# Design review: a minibinder against a WHG domain-containing protein from the Terrabacteria group

Target sequence: MAAVNARSVAKALNCSTQPIFSYFSGMDDLKNALDQKAHDVFEQTVSEEAKDCPALEGSSNAYVRFATEQPRLFAHMFLREDGGMQSFGSELAREPMITAEASEKGLDSEKAKRVCEDVMLYAHGLAAMQATGRTNFTQPQIAQRVHEMHEMLLKK

Starting binder sequence: SSIAEELLELAEILFQITVDYMKFNKISRKTRKKLEGLMKRLAEVKAEYYSSSEEDAEELLEKIFRLMVKLIAVMNEADEAARRS

Here is the predicted structure of the unmutated complex.
């Protein structure tokens, strides 16, 4: 395998000796490469922040922390009209998370799925509000709110 | 907004990506120094763009674009090296 180098990246990004700003495809390729790297970094960030917490709440708390600490990157990845590469829900290990929740809480798979989805939806709301400056919760306040929502959903 | 404004916004996003990348990945000291050097150079060229005449602006924007491509390439090379270890 040839080493990744400027030539191979330029070829993948459709770069040439021509001024790139005259050709919109060069900017699109740069955007796509940037989006892929942003996604990779996001997954690493969430994984590291969540490793010492319960799977569902830990991942949710890490997601909101990311939005709080990196609001511009969060908005770029998750608040664009074009939908980007990913939705926030599909990137939180949906099947393994649902299986873990079902096992840990003694739920059938349909209930566990709905609990996970609703907690993640709530976390996204918190994240969007934090990233846009609409709220200014501390991380302990986020964790408490996520926990309380999770408990309420389990009682339904 | 113009193509220039879009490129400069993407450069700011790439700064954030690169900082987080270096924080959460095990990379060699050589790779870290290369990423840090490229980030410094990108910041310098960005500053030069904002102080430049219109005559020099397109050349500086091309430099910005190519530094961004190189930053991404270095991170991709490091990812490939890590996958093999």
């Amino acid at each position: 395998m040839a080493a990744v180098n400027a030539r191979s990246v330029a070829k993948a990004l459709n770069c040439s000796t021509q001024p790139i700003f005259s050709y919109f495809s060069g900017m699109d390729d740069l955007k796509n490469a940037l989006d892929q790297k942003a996604h990779d970094v996001f997954e690493q960030t969430v994984s590291e922040e969540a490793k010492d917490c319960p799977a569902l709440e830990g991942s949710s708390n890490a997601y909101v922390r990311f939005a709080t600490e990196q609001p511009r990157l969060f908005a770029h990845m998750f608040l664009r009209e074009d939908g980007g590469m990913q939705s926030f829900g599909s990137e939180l290990a949906r099947e393994p998370m649902i299986t873990a929740e079902a096992s840990e809480k003694g739920l059938d798979s349909e209930k566990a799925k709905r609990v996970c989805e609703d907690v993640m939806l709530y976390a996204h709301g918190l994240a969007a509000m934090q990233a846009t400056g609409r709220t200014n919760f501390t991380q302990p306040q986020i964790a408490q709110r996520v926990h309380e929502m999770h408990e309420m959903l389990l009682k339904k | 907004s113009s193509i220039a404004e879009e490129l400069l916004e993407l450069a700011e996003i790439l700064f954030q990506i690169t900082v987080d990348y270096m924080k959460f990945n095990k990379i060699s000291r050589k790779t870290r120094k290369k990423l840090e050097g490229l980030m410094k150079r990108l910041a310098e060229v960005k500053a030069e763009y904002y102080s430049s005449s219109e005559e020099d602006a397109e050349e500086l924007l091309e430099k910005i674009f190519r530094l961004m491509v190189k930053l991404i390439a270095v991170m991709n090379e490091a990812d490939e090296a890590a996958r093999r270890s």

All structures and changes in binding described here are predictions, not measurements.

## Round 1: p.Glu77Thr

The predicted verdict on the binder's p.Glu77Thr substitution is inconsequential. Glu77, on helix 3, only grazes target Val4 and Asn5, and threonine makes no lasting contact, so the position seems to contribute little. The starting design remains the current lead.

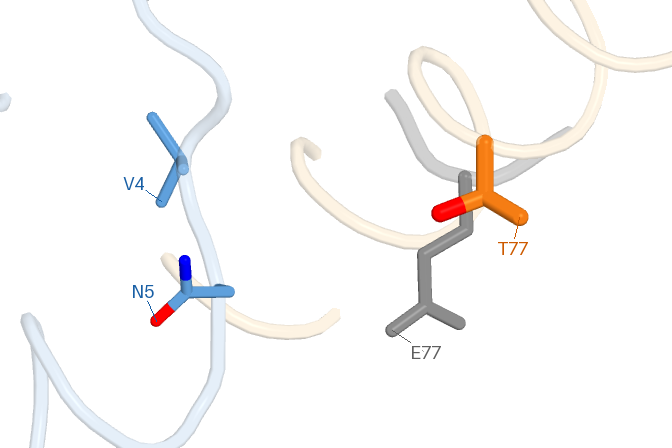
Binder p.Glu77Thr near target Val4 and Asn5, with the old side chain gray, the new one orange and target residues blue. The close-ups each come from a single predicted structure, whose polar contacts are dashed; the text goes by what most predictions agree on, which may be fewer bonds.

## Round 2: p.Glu6Lys and p.Phe65Lys

With p.Glu6Lys and p.Phe65Lys, predicted affinity declines sharply. On helix 1, Glu6 forms a salt bridge with target Lys31, which lysine cannot keep. On helix 3, Phe65 rests against target Ile20, Gly26 and Leu30, whereas Lys65 just brushes target Tyr23 and Gly26. Losing either the charge pair or the hydrophobic packing could be costly, and neither substitution is kept.

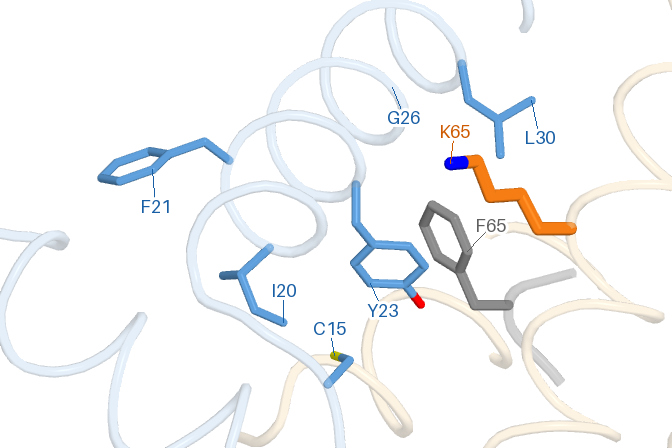
Binder p.Phe65Lys with target Ile20, Tyr23, Gly26 and Leu30.

## Round 3: p.Phe24Thr and p.Arg84Ala

The modelled grip of the variant with p.Phe24Thr and p.Arg84Ala is about as tight as before. Binder Phe24, at the end of helix 1, lies against target Thr45 and Glu48, while the smaller threonine only skims that area. Position 84 has no stable contact in either form. The ring appears dispensable, but the current lead stands.

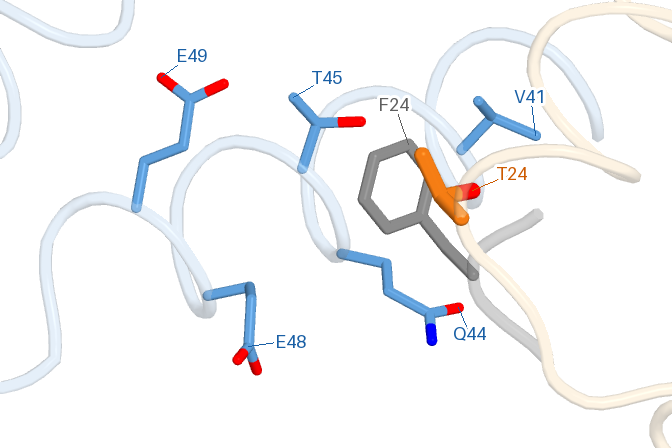
Binder p.Phe24Thr with target Val41, Gln44, Thr45 and Glu48.

## Round 4: p.Met68Val

For p.Met68Val, the predicted call is greatly reduced binding. Both side chains reach target Leu30 from helix 3, yet binder Glu9, Glu12 and Ile13 all lose contact with target Arg72. Short, β-branched valine may seat the binder differently from flexible methionine, with effects that spread to helix 1. Met68 stays.

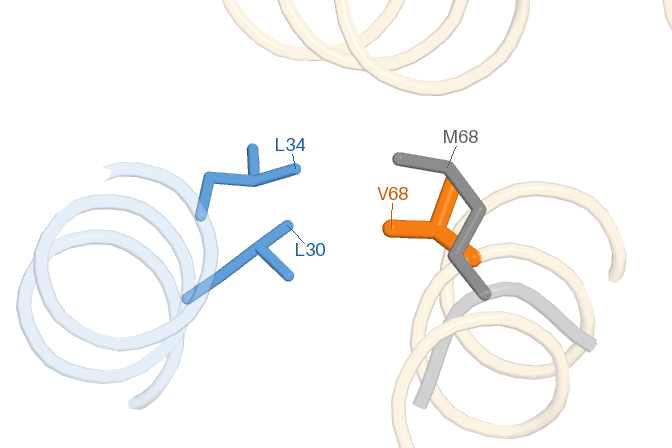
Binder p.Met68Val with target Leu30 and Leu34.

## Round 5: p.Ile72Leu and p.Arg84Ala

The computed verdict on p.Ile72Leu with p.Arg84Ala is neutral. Leu72, on helix 3, keeps isoleucine's contact with target Ala33 and adds target Lys37, while position 84 stays clear of the interface. Binder Glu12 also gains a salt bridge to target Arg72. These additions bring no evident advantage, and the pair is set aside.

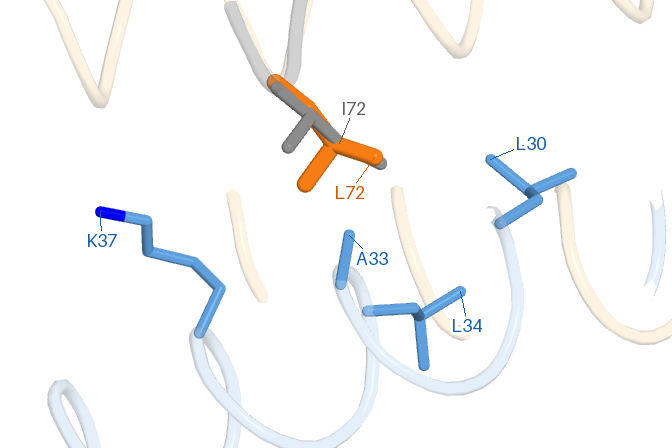
Binder p.Ile72Leu with target Leu30, Ala33, Leu34 and Lys37.

## Round 6: p.Tyr21Leu

For the p.Tyr21Leu variant, expected affinity declines. Leucine still meets target Val41 from helix 1, but the surrounding packing changes: target Leu34 trades binder Ile13 for Leu14 and Ile72, and contacts with target Glu48 and Val9 lapse. The larger aromatic side chain may help position the helix, and Tyr21 is retained.

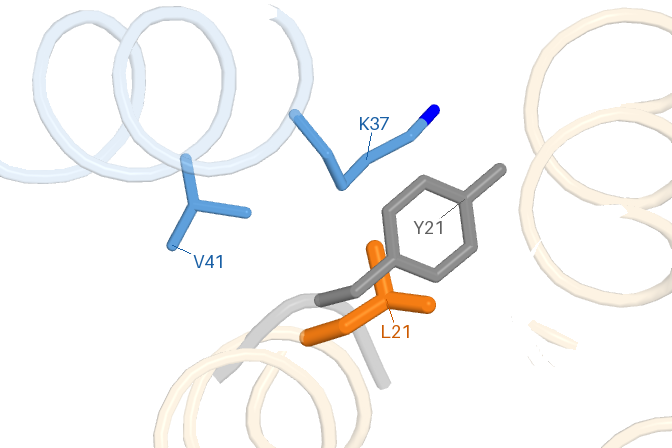
Binder p.Tyr21Leu with target Lys37 and Val41.

## Round 7: p.Ile17Tyr and p.Phe24Tyr

With p.Ile17Tyr and p.Phe24Tyr, the predicted grip is far looser than before. Ile17, on helix 1, nestles among target Leu34, Lys37, Ala38 and Leu73, where tyrosine is plausibly too bulky. The variant cannot be placed reliably on the target, however, so its contacts are unknown, and binder Tyr24 may share the blame. Both substitutions are dropped.

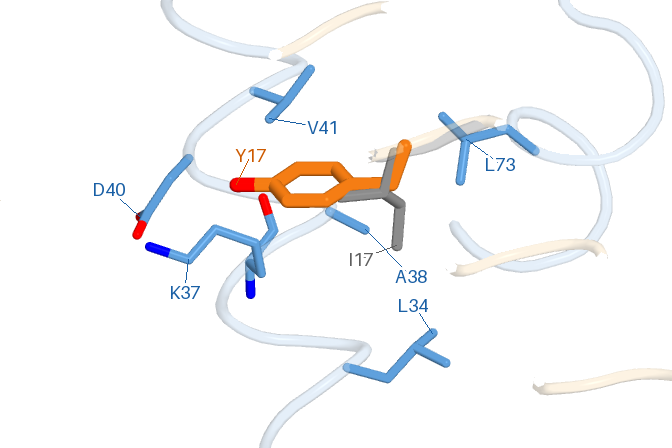
Binder p.Ile17Tyr, overlaid on the earlier design's pose, with target Leu34, Lys37, Ala38 and Leu73.

## Round 8: p.Leu10Lys and p.Arg66Ile

The prediction for p.Leu10Lys with p.Arg66Ile is reduced binding. Leu10, on helix 1, sits against target Lys31 and Leu34. Lysine gives up Leu34 for target His76 and brings a positive charge near Lys31, probably a poor exchange. On helix 3, Ile66 reaches target Ala12 where arginine has no regular partner, but binder Glu9 loses its salt bridge. The two substitutions' effects cannot be separated, and neither is kept.

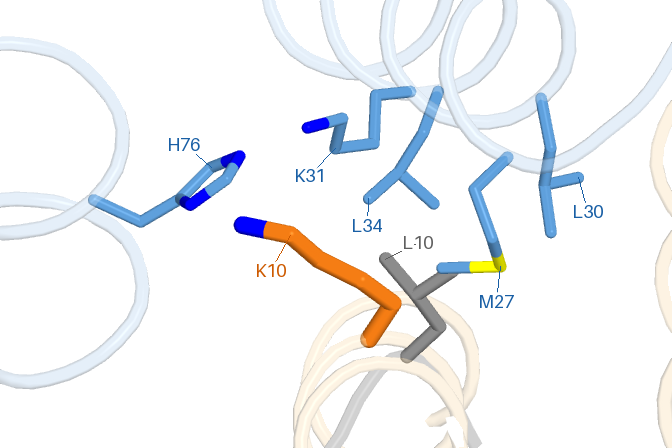
Binder p.Leu10Lys with target Lys31, Leu34 and His76.

## Round 9: p.Glu62Ile and p.Phe65Ile

The modelled verdict on p.Glu62Ile with p.Phe65Ile is strongly detrimental. In the current lead, Glu62 touches target Phe21, and Phe65 covers target Ile20, Gly26 and Leu30. Neither isoleucine holds a contact, which suggests that hydrophobicity without suitable shape and reach is not enough on this part of helix 3. The pair is discarded.

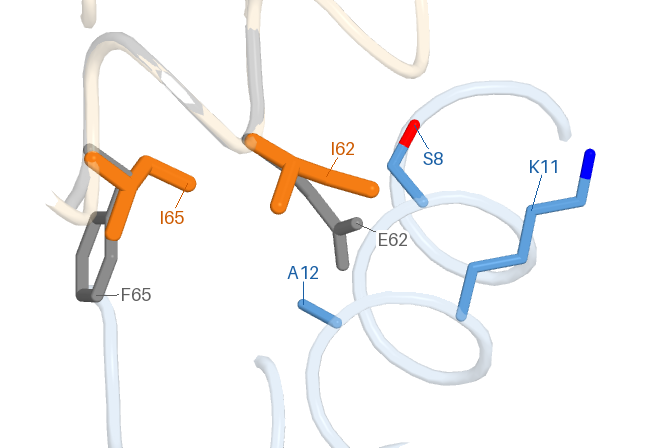
Binder p.Phe65Ile and p.Glu62Ile, with the old binder overlaid on the new pose, near target Ser8, Lys11 and Ala12.

## Round 10: p.Leu61Ile and p.Glu62Gln

With p.Leu61Ile and p.Glu62Gln, predicted affinity holds steady. The binder shifts, and both helix 3 residues leave target Phe21, making only glancing contact with target Tyr23 and, for Ile61, Leu13. Their original packing thus seems optional, which points tentatively to Phe65 as the greater loss in round 9. The current lead is unchanged.

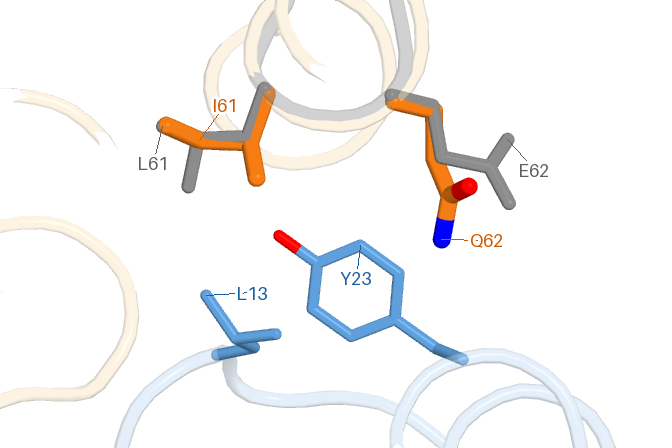
Binder p.Glu62Gln and p.Leu61Ile, with the old binder overlaid on the new pose, near target Leu13 and Tyr23.

## Round 11: p.Glu80Met and p.Arg84Leu

The variant with p.Glu80Met and p.Arg84Leu is expected to grip neither more tightly nor more loosely. Glu80 scarcely reaches target Met1, and neither new side chain settles on the target. The end of helix 3 apparently offers hydrophobic residues nothing to bury against, so neither goes forward.

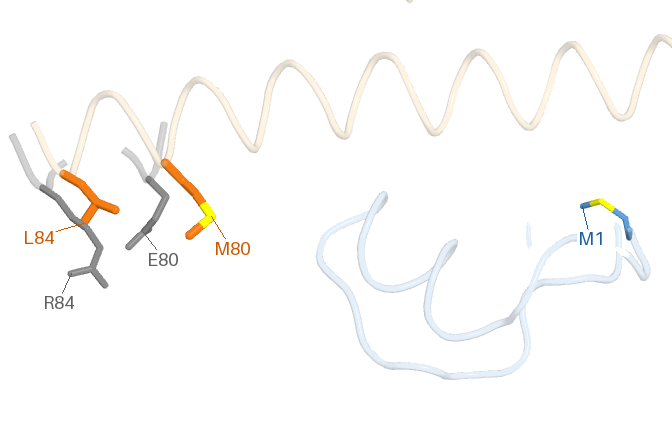
Binder p.Glu80Met and p.Arg84Leu with target Met1.

## Round 12: p.Ile13Val and p.Tyr21Gln

For p.Ile13Val with p.Tyr21Gln, the predicted call is much weaker binding. Ile13, on helix 1, spans target Leu34, Arg72, Leu73 and His76, while valine, one carbon smaller, keeps only His76. Gln21 also loosens tyrosine's contact with target Val41. Thinner packing at either site could explain the result, and the pair is rejected.

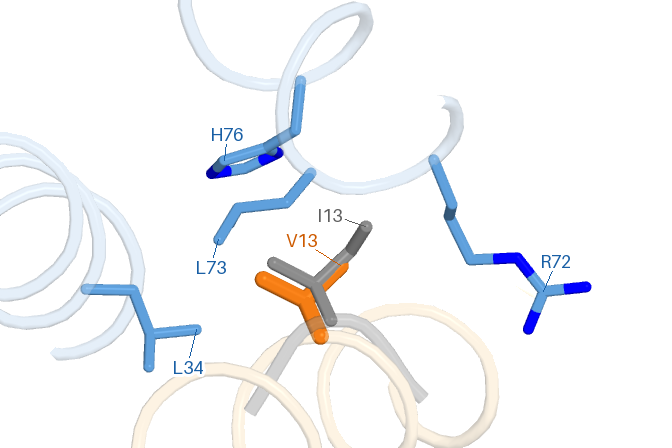
Binder p.Ile13Val with target Leu34, Arg72, Leu73 and His76.

## Round 13: p.Ile3Gln and p.Val69Ala

The computed verdict on p.Ile3Gln with p.Val69Ala is beneficial. Early in helix 1, Ile3 leans on target Phe21, whereas glutamine only grazes target Met27. On helix 3, Val69 contacts target Val9 and Leu13, while alanine meets target Phe24. Binder Glu12 gains a salt bridge to target Arg72, and target Leu34 exchanges binder Ile13 for Ile72. The surfaces may settle together more comfortably, though neither substitution can be credited alone. This variant becomes the current lead.

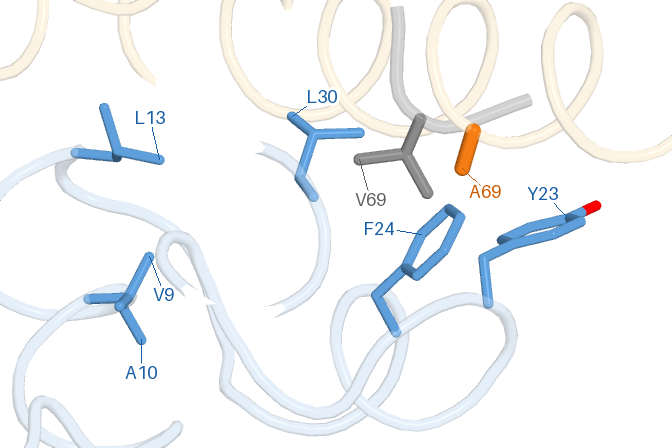
Binder p.Val69Ala with target Val9, Leu13 and Phe24.

## Round 14: p.Phe65Ala

With p.Phe65Ala added to the new current lead, predicted affinity declines. Alanine loses the ring's contacts with target Ile20, Gly26 and Leu30, and helix 1 gives up some of its hold on target Arg72 and Leu73. This single substitution supports what rounds 2 and 9 suggest: the patch favors a large aromatic side chain. Phe65 stays.

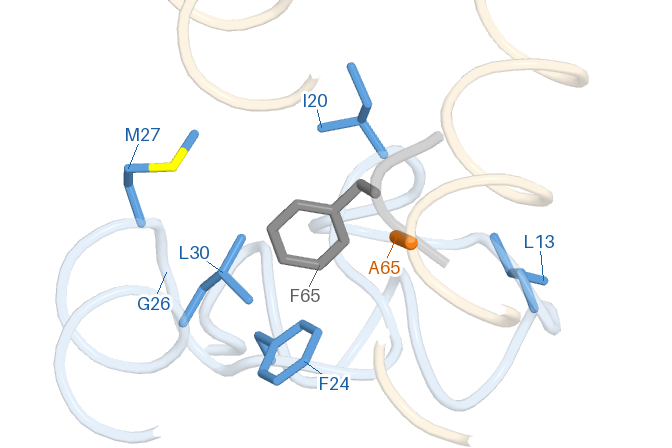
Binder p.Phe65Ala with target Ile20, Gly26 and Leu30.

## Round 15: p.Glu6Arg

The p.Glu6Arg variant's modelled grip is looser than the current lead's. Arginine lies against target Met27 and pairs with target Asp28, but the salt bridges from binder Glu6 to target Lys31 and from binder Glu9 to target Arg72 disappear. The new charge pair apparently does not make up for them, so Glu6 is retained.

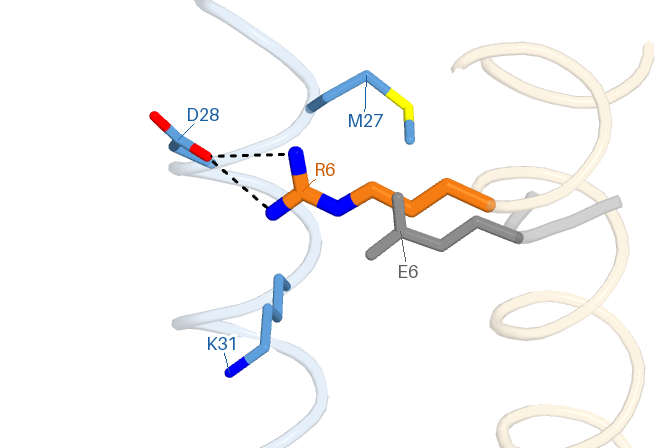
Binder p.Glu6Arg with target Met27, Asp28 and Lys31.

## Round 16: p.Asp20Ile

For p.Asp20Ile, the predicted call is enhanced binding. Asp20, on helix 1, touches target Val41 and hydrogen-bonds to target Gln70. Isoleucine gives up that bond but packs against both residues, and binder Ile17 now reaches Val41 too. A nonpolar side chain probably suits this spot because it extends the hydrophobic face without partly burying a charge. The substitution joins the current lead.

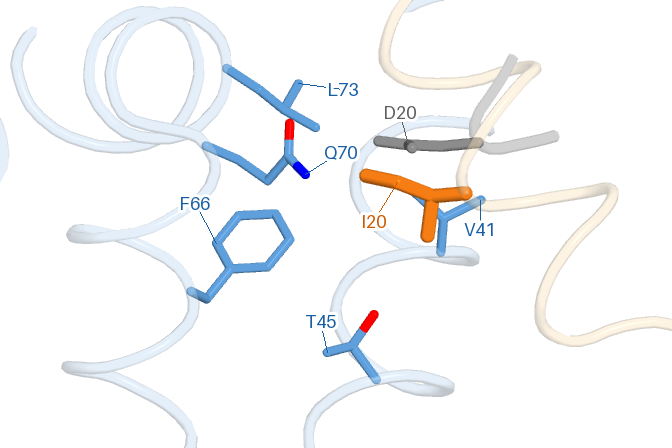
Binder p.Asp20Ile with target Val41, Phe66, Gln70 and Leu73.

## What this target wants from a binder

The best design carries p.Ile3Gln, p.Asp20Ile and p.Val69Ala. It is predicted to bind far better than the starting design, and its interface is modelled with confidence.

Final binder sequence: SSQAEELLELAEILFQITVIYMKFNKISRKTRKKLEGLMKRLAEVKAEYYSSSEEDAEELLEKIFRLMAKLIAVMNEADEAARRS

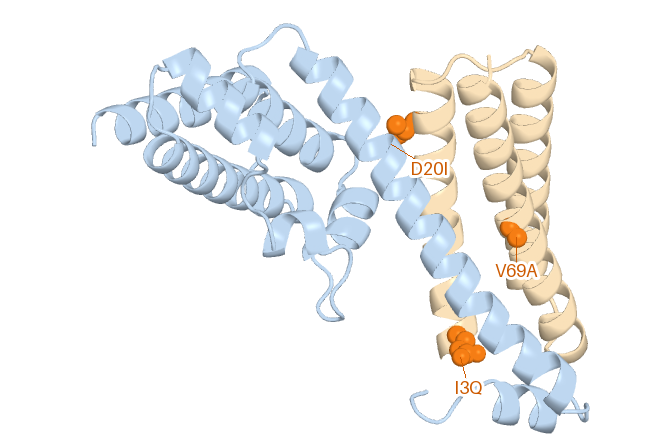
The final complex, with the target pale blue, the binder pale orange and side chains that differ from the start as orange spheres.

The predictions favor a hydrophobic stripe along binder helix 1, where Leu10, Ile13, Ile17, Ile20 and Tyr21 cover target Leu34, Ala38, Val41 and Leu73. Single substitutions support isoleucine over aspartate at 20 and tyrosine over leucine at 21, while the case for positions 10, 13 and 17 rests on paired changes. On helix 3, they favor aromatic Phe65 and long, flexible Met68 against target Leu30. Polar Gln3 and small Ala69 are favored as a pair.

Acidic binder residues complement the target's positive charges: Glu6 pairs with target Lys31, Glu9 with target Arg72 and Asp79 with target Lys37, although only position 6 is tested.

The predictions argue against a positive charge at binder position 6 and against shrinking 21, 65 or 68. Less certainly, they disfavor lysine at 10, a smaller residue at 13 and a bulkier one at 17. The neutral rounds involving positions 24, 61, 62, 72, 77, 80 and 84 suggest some freedom there, but offer no predicted gain in binding.